# Side-chain recognition in a minibinder for a Paenibacillus TPR protein

The target is a MalT-like TPR region domain-containing protein from an unclassified Paenibacillus, possibly a single domain of it. Its site is mostly helical and mixes aromatic, aliphatic and polar side chains. The binder has 71 residues and three helices.

Target sequence: MLPEPKMEWEIASWIASCHANAHMDQEQYGLAKPWAEISLHTRSTGRNTSPLIDLGIICMRLEQHDEAYSYLHQAYELGQERAFQGNPKDVLSYYKEERAKRK

Starting binder: SEEEEKNKKILKKLIKTTFDLFDKAKKNGKASERSRRLFDEFDDLVEKLEDDGVDLSASFLEILFELLAKQ

Computed backbone of the complex, before any changes:
């Protein structure tokens, strides 16, 4: 039986997202990555692009370019350039460069 | 139950660890605006759950632990 409890999944998603972002703030991207993955898996909706952007940035900073592109492209397909708002401008530029390379 | 109390203690410790990480980023001058917004909202959620007496269950911790174990 699937759990009824949106609250429990919601708090798990919040903890994971907050944890990941605190590590990202301190440029500890290897530590951030597993938490961002939990945040992605605990999303209440598959249309929420925040975990995709987080993972994209983390992978970009870790120089894991195939993985970074995959997450950022998924975010771009869902929210276009709007999904990138509130993040450093180099993230959208990086995505567009990578997209051009993969024609 | 004894298992429920153990799980609540683990959850409280995890929440505290999360806030401690943010506090460290703030002390180092590295807390981004995005993190400040996330933690403000998270703090409000935790406070509301504590005020309302909402009991976070063992299934939450089992779900979180299973997700962490996939790493």
């Amino acid at each position: 039986m699937l759990p009824e409890p949106k609250m429990e999944w919601e708090i798990a998603s919040w903890i994971a997202s907050c944890h990941a972002n605190a590590h990202m703030d301190q440029e500890q991207y290897g530590l951030a990555k597993p938490w961002a993955e939990i945040s992605l898996h605990t999303r209440s909706t598959g249309r929420n692009t925040s975990p995709l952007i987080d993972l994209g940035i983390i992978c970009m900073r870790l120089e894991q370019h195939d993985e970074a592109y995959s997450y950022l492209h998924q975010a771009y397909e869902l929210g276009q350039e709007r999904a990138f708002q509130g993040n450093p401008k180099d993230v959208l530029s990086y995505y567009k460069e990578e997209r051009a390379k993969r024609k | 139950s004894e298992e429920e109390e153990k799980n609540k203690k683990i959850l409280k410790k995890l929440i505290k660890t999360t806030f401690d990480l943010f506090d460290k980023a703030k002390k180092n001058g590295k807390a981004s605006e995005r993190s400040r917004r996330l933690f403000d909202e998270f703090d409000d959620l935790v406070e509301k759950l504590e005020d309302d007496g909402v009991d976070l269950s063992a299934s939450f911790l089992e779900i979180l632990f299973e997700l962490l174990a996939k790493q």

All structures and binding outcomes here come from computation, not experiment. Replacements are always in the binder, and each mutant is built on and compared with the running best, initially the starting design.

1. F39Y adds a hydroxyl to Phe39, which packs against target Cys18 and Ala22 from helix 2. The replacement is predicted to be very harmful, and no reliable pose emerges. This nonpolar patch probably offers a hydroxyl neither room nor a partner.

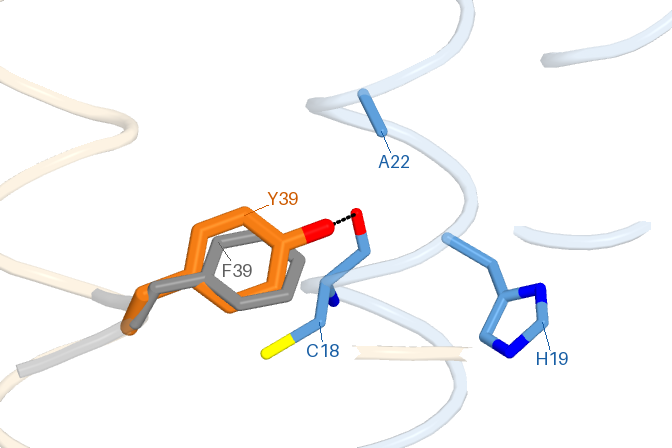
F39Y beside target Cys18, His19 and Ala22, with the old side chain gray, the new one orange and target residues blue. Here and below, any dashes link polar atoms that lie close in one sampled model; the text goes by what most predictions agree on, which may be fewer bonds.

2. S35T branches Ser35, which hydrogen-bonds to target Asp25 and the backbone of target Asn21. A much weaker binder is expected. Threonine keeps the Asp25 bond but loses the backbone bond, and binder Phe39 leaves target Ala22, suggesting that the added methyl crowds a close fit.

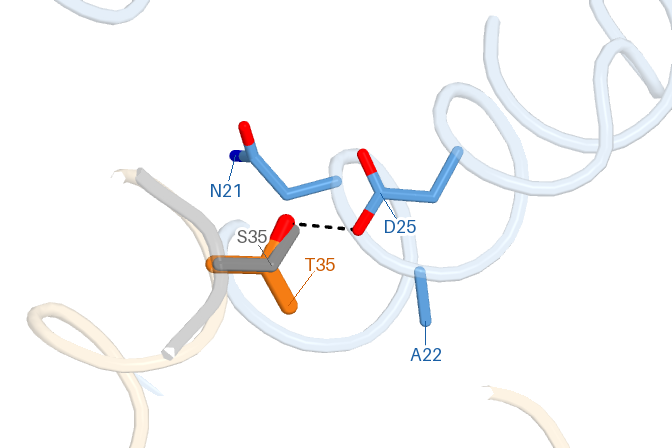
S35T with target Asn21, Ala22 and Asp25.

3. L21K and K30E alter Leu21, which lies against target His19 and His23, and Lys30, a loop residue grazing target Asp25, Gln26 and Glu27. Together they are predicted to destabilize the complex severely, leaving its arrangement uncertain. Lost leucine packing or repulsion between acids could be responsible.

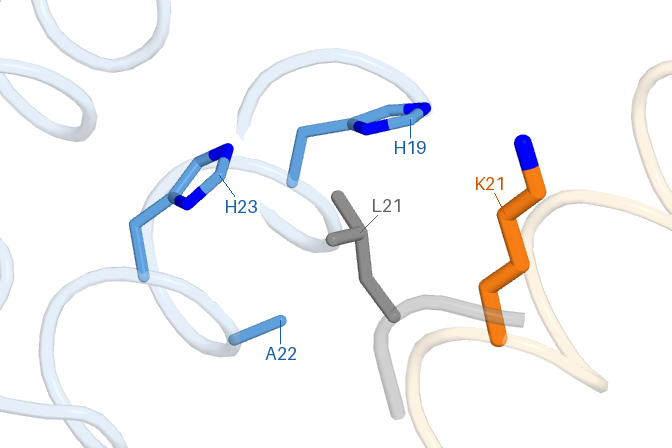
L21K with target His19, Ala22 and His23.

4. K24L and L68I replace Lys24, resting on target Gln26, and Leu68, which meets target Trp35 and Ile38. The mutant is expected to bind far more weakly. It has no dependable model, and neither replacement can be singled out.

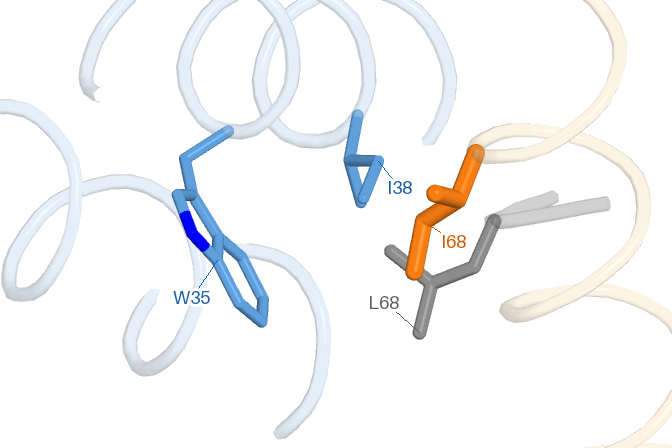
L68I with target Trp35 and Ile38.

5. A25T and I63R enlarge Ala25, which touches target Gln26, and put a charge at Ile63, which touches target Trp9. The pair is predicted to be very harmful. No pose is trustworthy, though crowding at the first position and charge burial at the second are plausible causes.

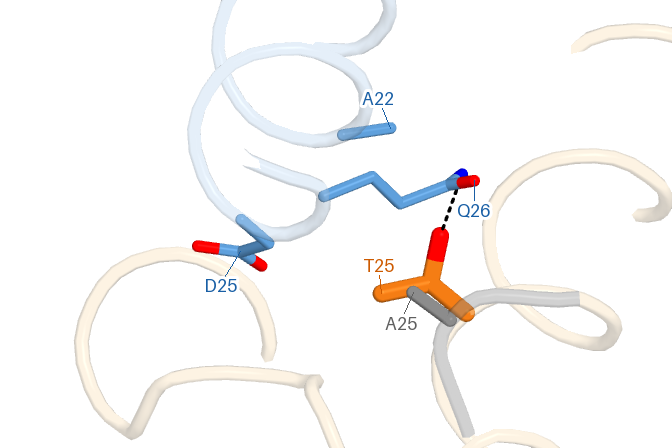
A25T with target Ala22, Asp25 and Gln26.

6. A25S gives the same alanine, next to target Gln26, a hydroxyl. A weaker binder is expected. Serine hydrogen-bonds to Gln26, but binder Leu21 loses target His23 and binder Phe39 loses target Ala22. The new bond apparently does not repay the disturbed packing nearby.

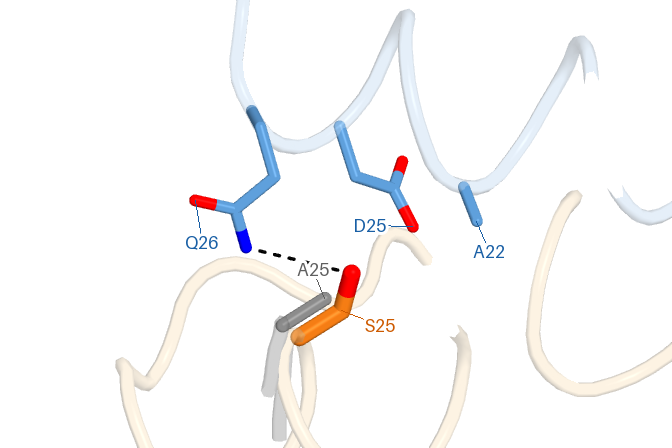
A25S with target Ala22, Asp25 and Gln26.

7. E41K reverses the charge of Glu41, which packs against target Trp14. The replacement is predicted to be harmless, though no improvement. Lysine lies against the same ring, so the contact probably depends on side-chain carbons more than on charge.

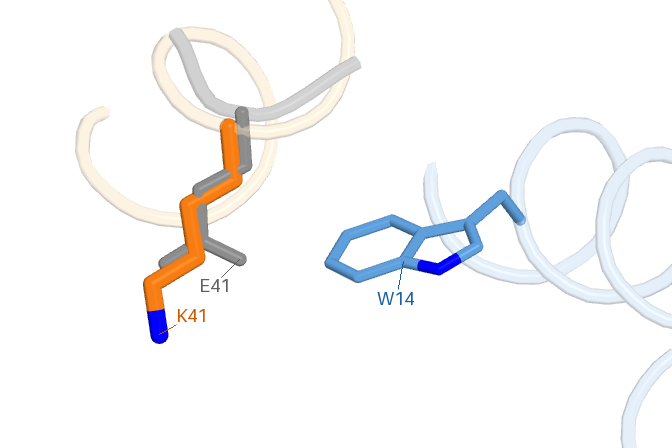
E41K with target Trp14.

8. F42Y adds a hydroxyl to Phe42, which sits among target Trp14, Ile15 and Cys18. The prediction is a greatly destabilized complex, with no clear binding mode. As at position 39, the surroundings seem ill suited to a longer ring with a polar tip.

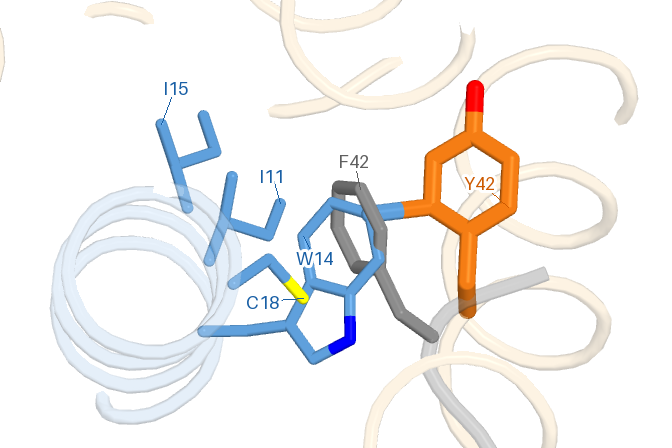
F42Y with target Ile11, Trp14, Ile15 and Cys18.

9. L45I and L67R change Leu45, in contact with target Ile11 and Trp14, and Leu67, in contact with target Ile38. This mutant is expected to be a weaker binder. Ile45 keeps Trp14 but not Ile11, Arg67 finds no lasting partner, and binder Ser35 loses its bond to the target backbone. Reduced hydrophobic packing at either position may contribute.

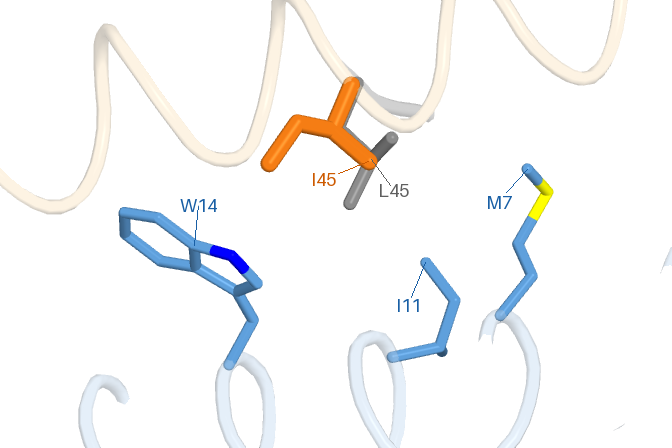
L45I with target Met7, Ile11 and Trp14.

10. K30V and L45P replace Lys30, at the fringe of target Asp25, Gln26 and Glu27, and Leu45, on target Ile11 and Trp14. The combination is predicted to be harmless, and the running best stays. Val30 packs against Asp25, while Pro45 retains Trp14 but loses Ile11. Proline usually strains a helix, and the contacts do not clearly explain this tolerance.

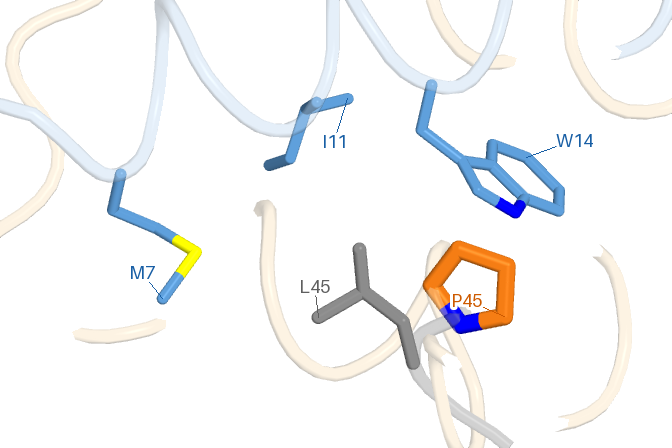
L45P with target Met7, Ile11 and Trp14.

11. L45A trims the leucine spanning target Ile11 and Trp14 to a methyl group. A far weaker binder is expected, and its placement is unresolved. Isoleucine and proline both still reached Trp14, so alanine may simply be too small to cover that ring.

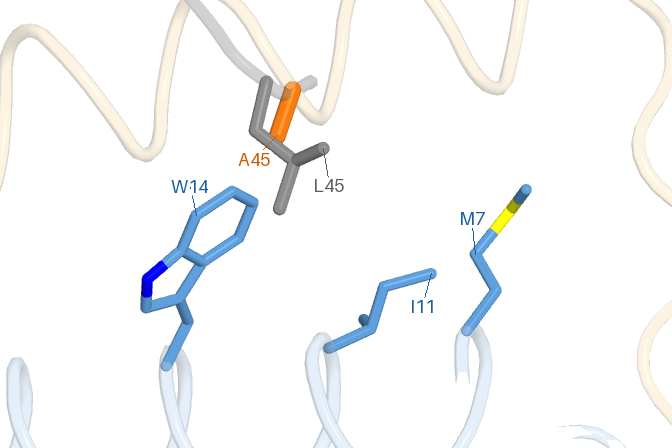
L45A with target Met7, Ile11 and Trp14.

12. T18H replaces Thr18 in helix 1, which packs against target Cys18 and His19 and hydrogen-bonds to the latter. It is predicted to be very harmful, giving no credible pose. An imidazole is probably too bulky to reproduce threonine's short-range packing and bonding.

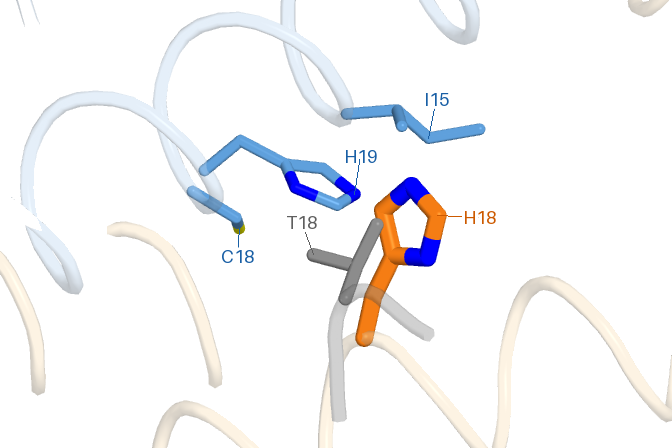
T18H with target Ile15, Cys18 and His19.

13. V54I lengthens Val54, a loop residue with no persistent target contact. The replacement is predicted to be helpful, and this mutant becomes the running best. Ile54 reaches target Met7, which binder Leu49 relinquishes. Binder Leu56, Phe60 and Leu64 gain target Glu8, Trp9 and Ala12, respectively, although Phe60 leaves Ile11. The extra carbon seems to help this end of the interface settle.

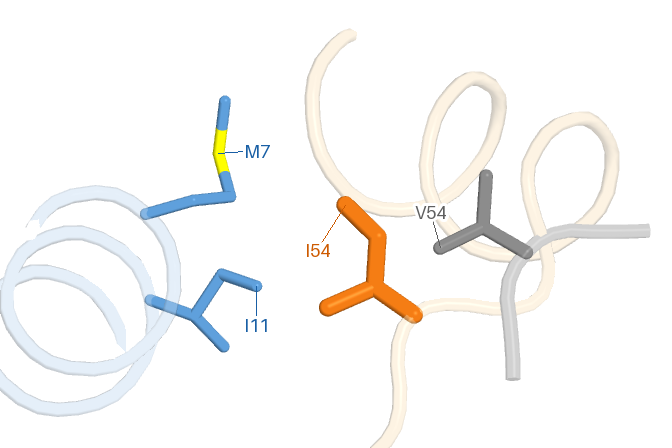
V54I with target Met7 and Ile11.

14. F42A and L67A truncate Phe42, on target Trp14, Ile15 and Cys18, and Leu67, now on target Pro34 and Trp35. They are predicted to destabilize the complex greatly. Ala42 keeps only Trp14 and Ala67 only Trp35. Lost nonpolar surface is the likely cause, with each position's share unknown.

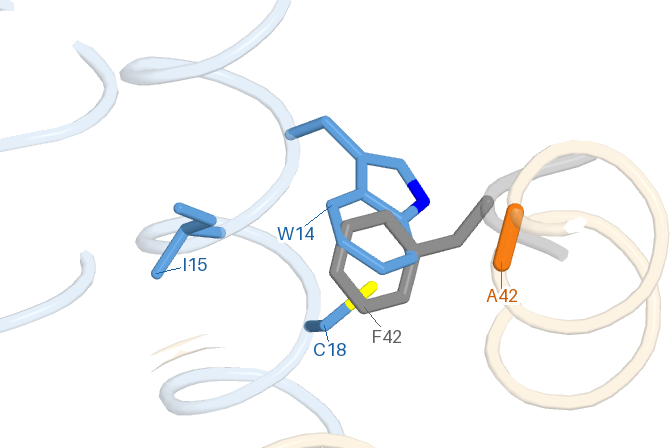
F42A with target Trp14, Ile15 and Cys18.

15. A25T and I63R return on the new running best, where Ala25 still meets target Gln26 and Ile63 only brushes target Ile38. Again a much weaker binder is expected, with no reliable structure. Ile54 evidently does not compensate for the pair.

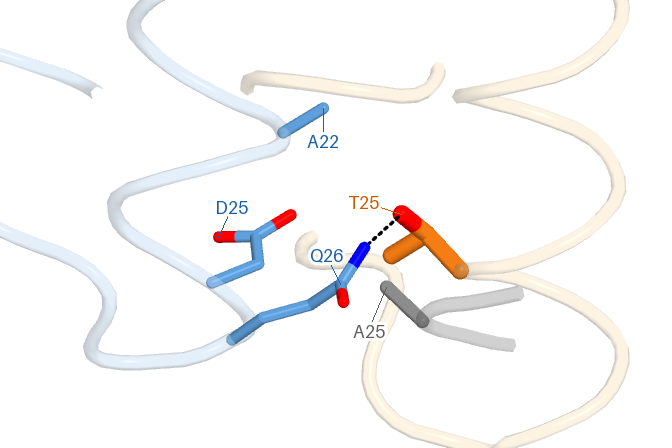
A25T with target Ala22, Asp25 and Gln26.

16. A25T alone replaces the alanine beside target Gln26. It is predicted to be very harmful even without Arg63. Threonine hydrogen-bonds to Gln26 and packs against target Asp25, yet binder Phe39 loses target Ala22, as it did with serine, and binder Ile54 loses target Met7. Side chains larger than alanine may wedge the partners out of alignment.

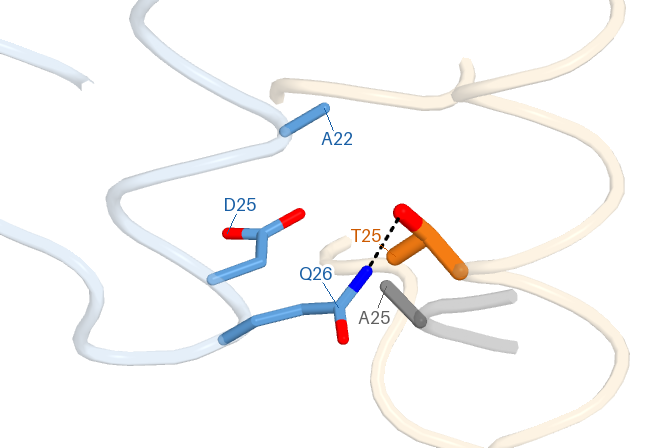
A25T with target Ala22, Asp25 and Gln26.

17. F39W and L67W put indole rings in place of Phe39, on target Cys18 and Ala22, and Leu67, on target Pro34 and Trp35. Severe destabilization is predicted, and the pose is doubtful. Overfilling at position 39 would agree with the tyrosine result, but Trp67 may also contribute.

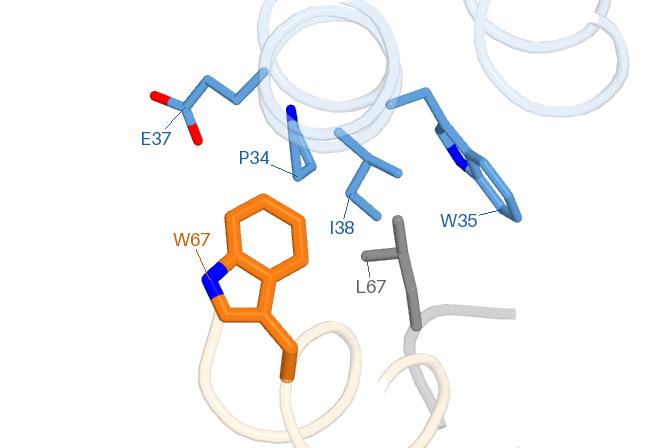
L67W, overlaid on the earlier design's pose, with target Pro34, Trp35, Glu37 and Ile38.

18. E41D and L49I shorten Glu41, against target Trp14, and shift the branch of Leu49, against target Ile11. The mutant is expected to be a stronger binder and becomes the running best. Both residues keep their partners, while binder Leu14 gains target Ile15 and binder Leu21 loses target Ala22. A subtly better fit is possible, but the contacts do not show which replacement helps.

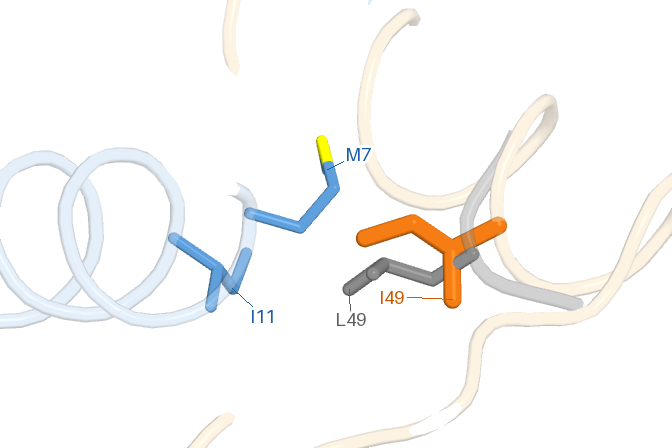
L49I with target Met7 and Ile11.

The best design overall carries V54I, E41D and L49I. It is expected to be a much stronger binder than the start, and its interface is modelled with confidence.

Final binder: SEEEEKNKKILKKLIKTTFDLFDKAKKNGKASERSRRLFDDFDDLVEKIEDDGIDLSASFLEILFELLAKQ

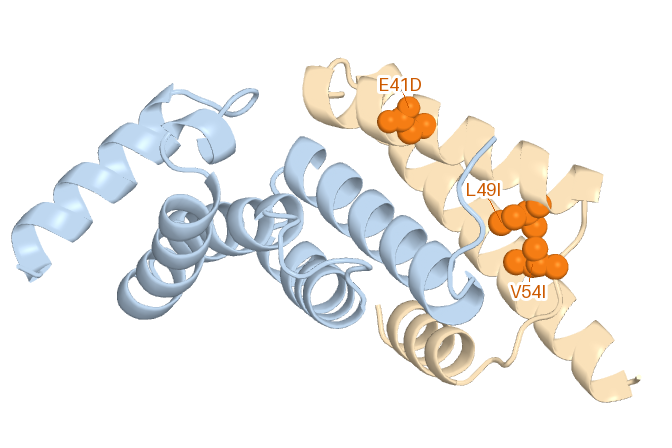
The final complex, with the target pale blue, the binder pale orange and side chains that differ from the start as orange spheres.

For this target, the predictions favor a closely fitted hydrophobic center. Binder Phe39 and Phe42 cover target Trp14, Ile15, Cys18 and Ala22, and position 45 needs enough bulk to reach Trp14. Compact binder Thr18 suits target His19. At the polar end, the predictions favor Ser35 against target Asp25 and Ala25 against target Gln26.

At the other end, they favor isoleucine at binder position 54, reaching target Met7, and Ile49 against target Ile11 in combination with Asp41, a position that tolerates either charge. Helix 3 lays aliphatic residues at 63, 64, 67 and 68 over the region around target Trp35 and Ile38, although these were never varied alone.

The predictions argue against tyrosine at 39 or 42, alanine at 45, histidine at 18, threonine at 35, and serine or threonine at 25, where a new hydrogen bond comes at the expense of neighboring packing.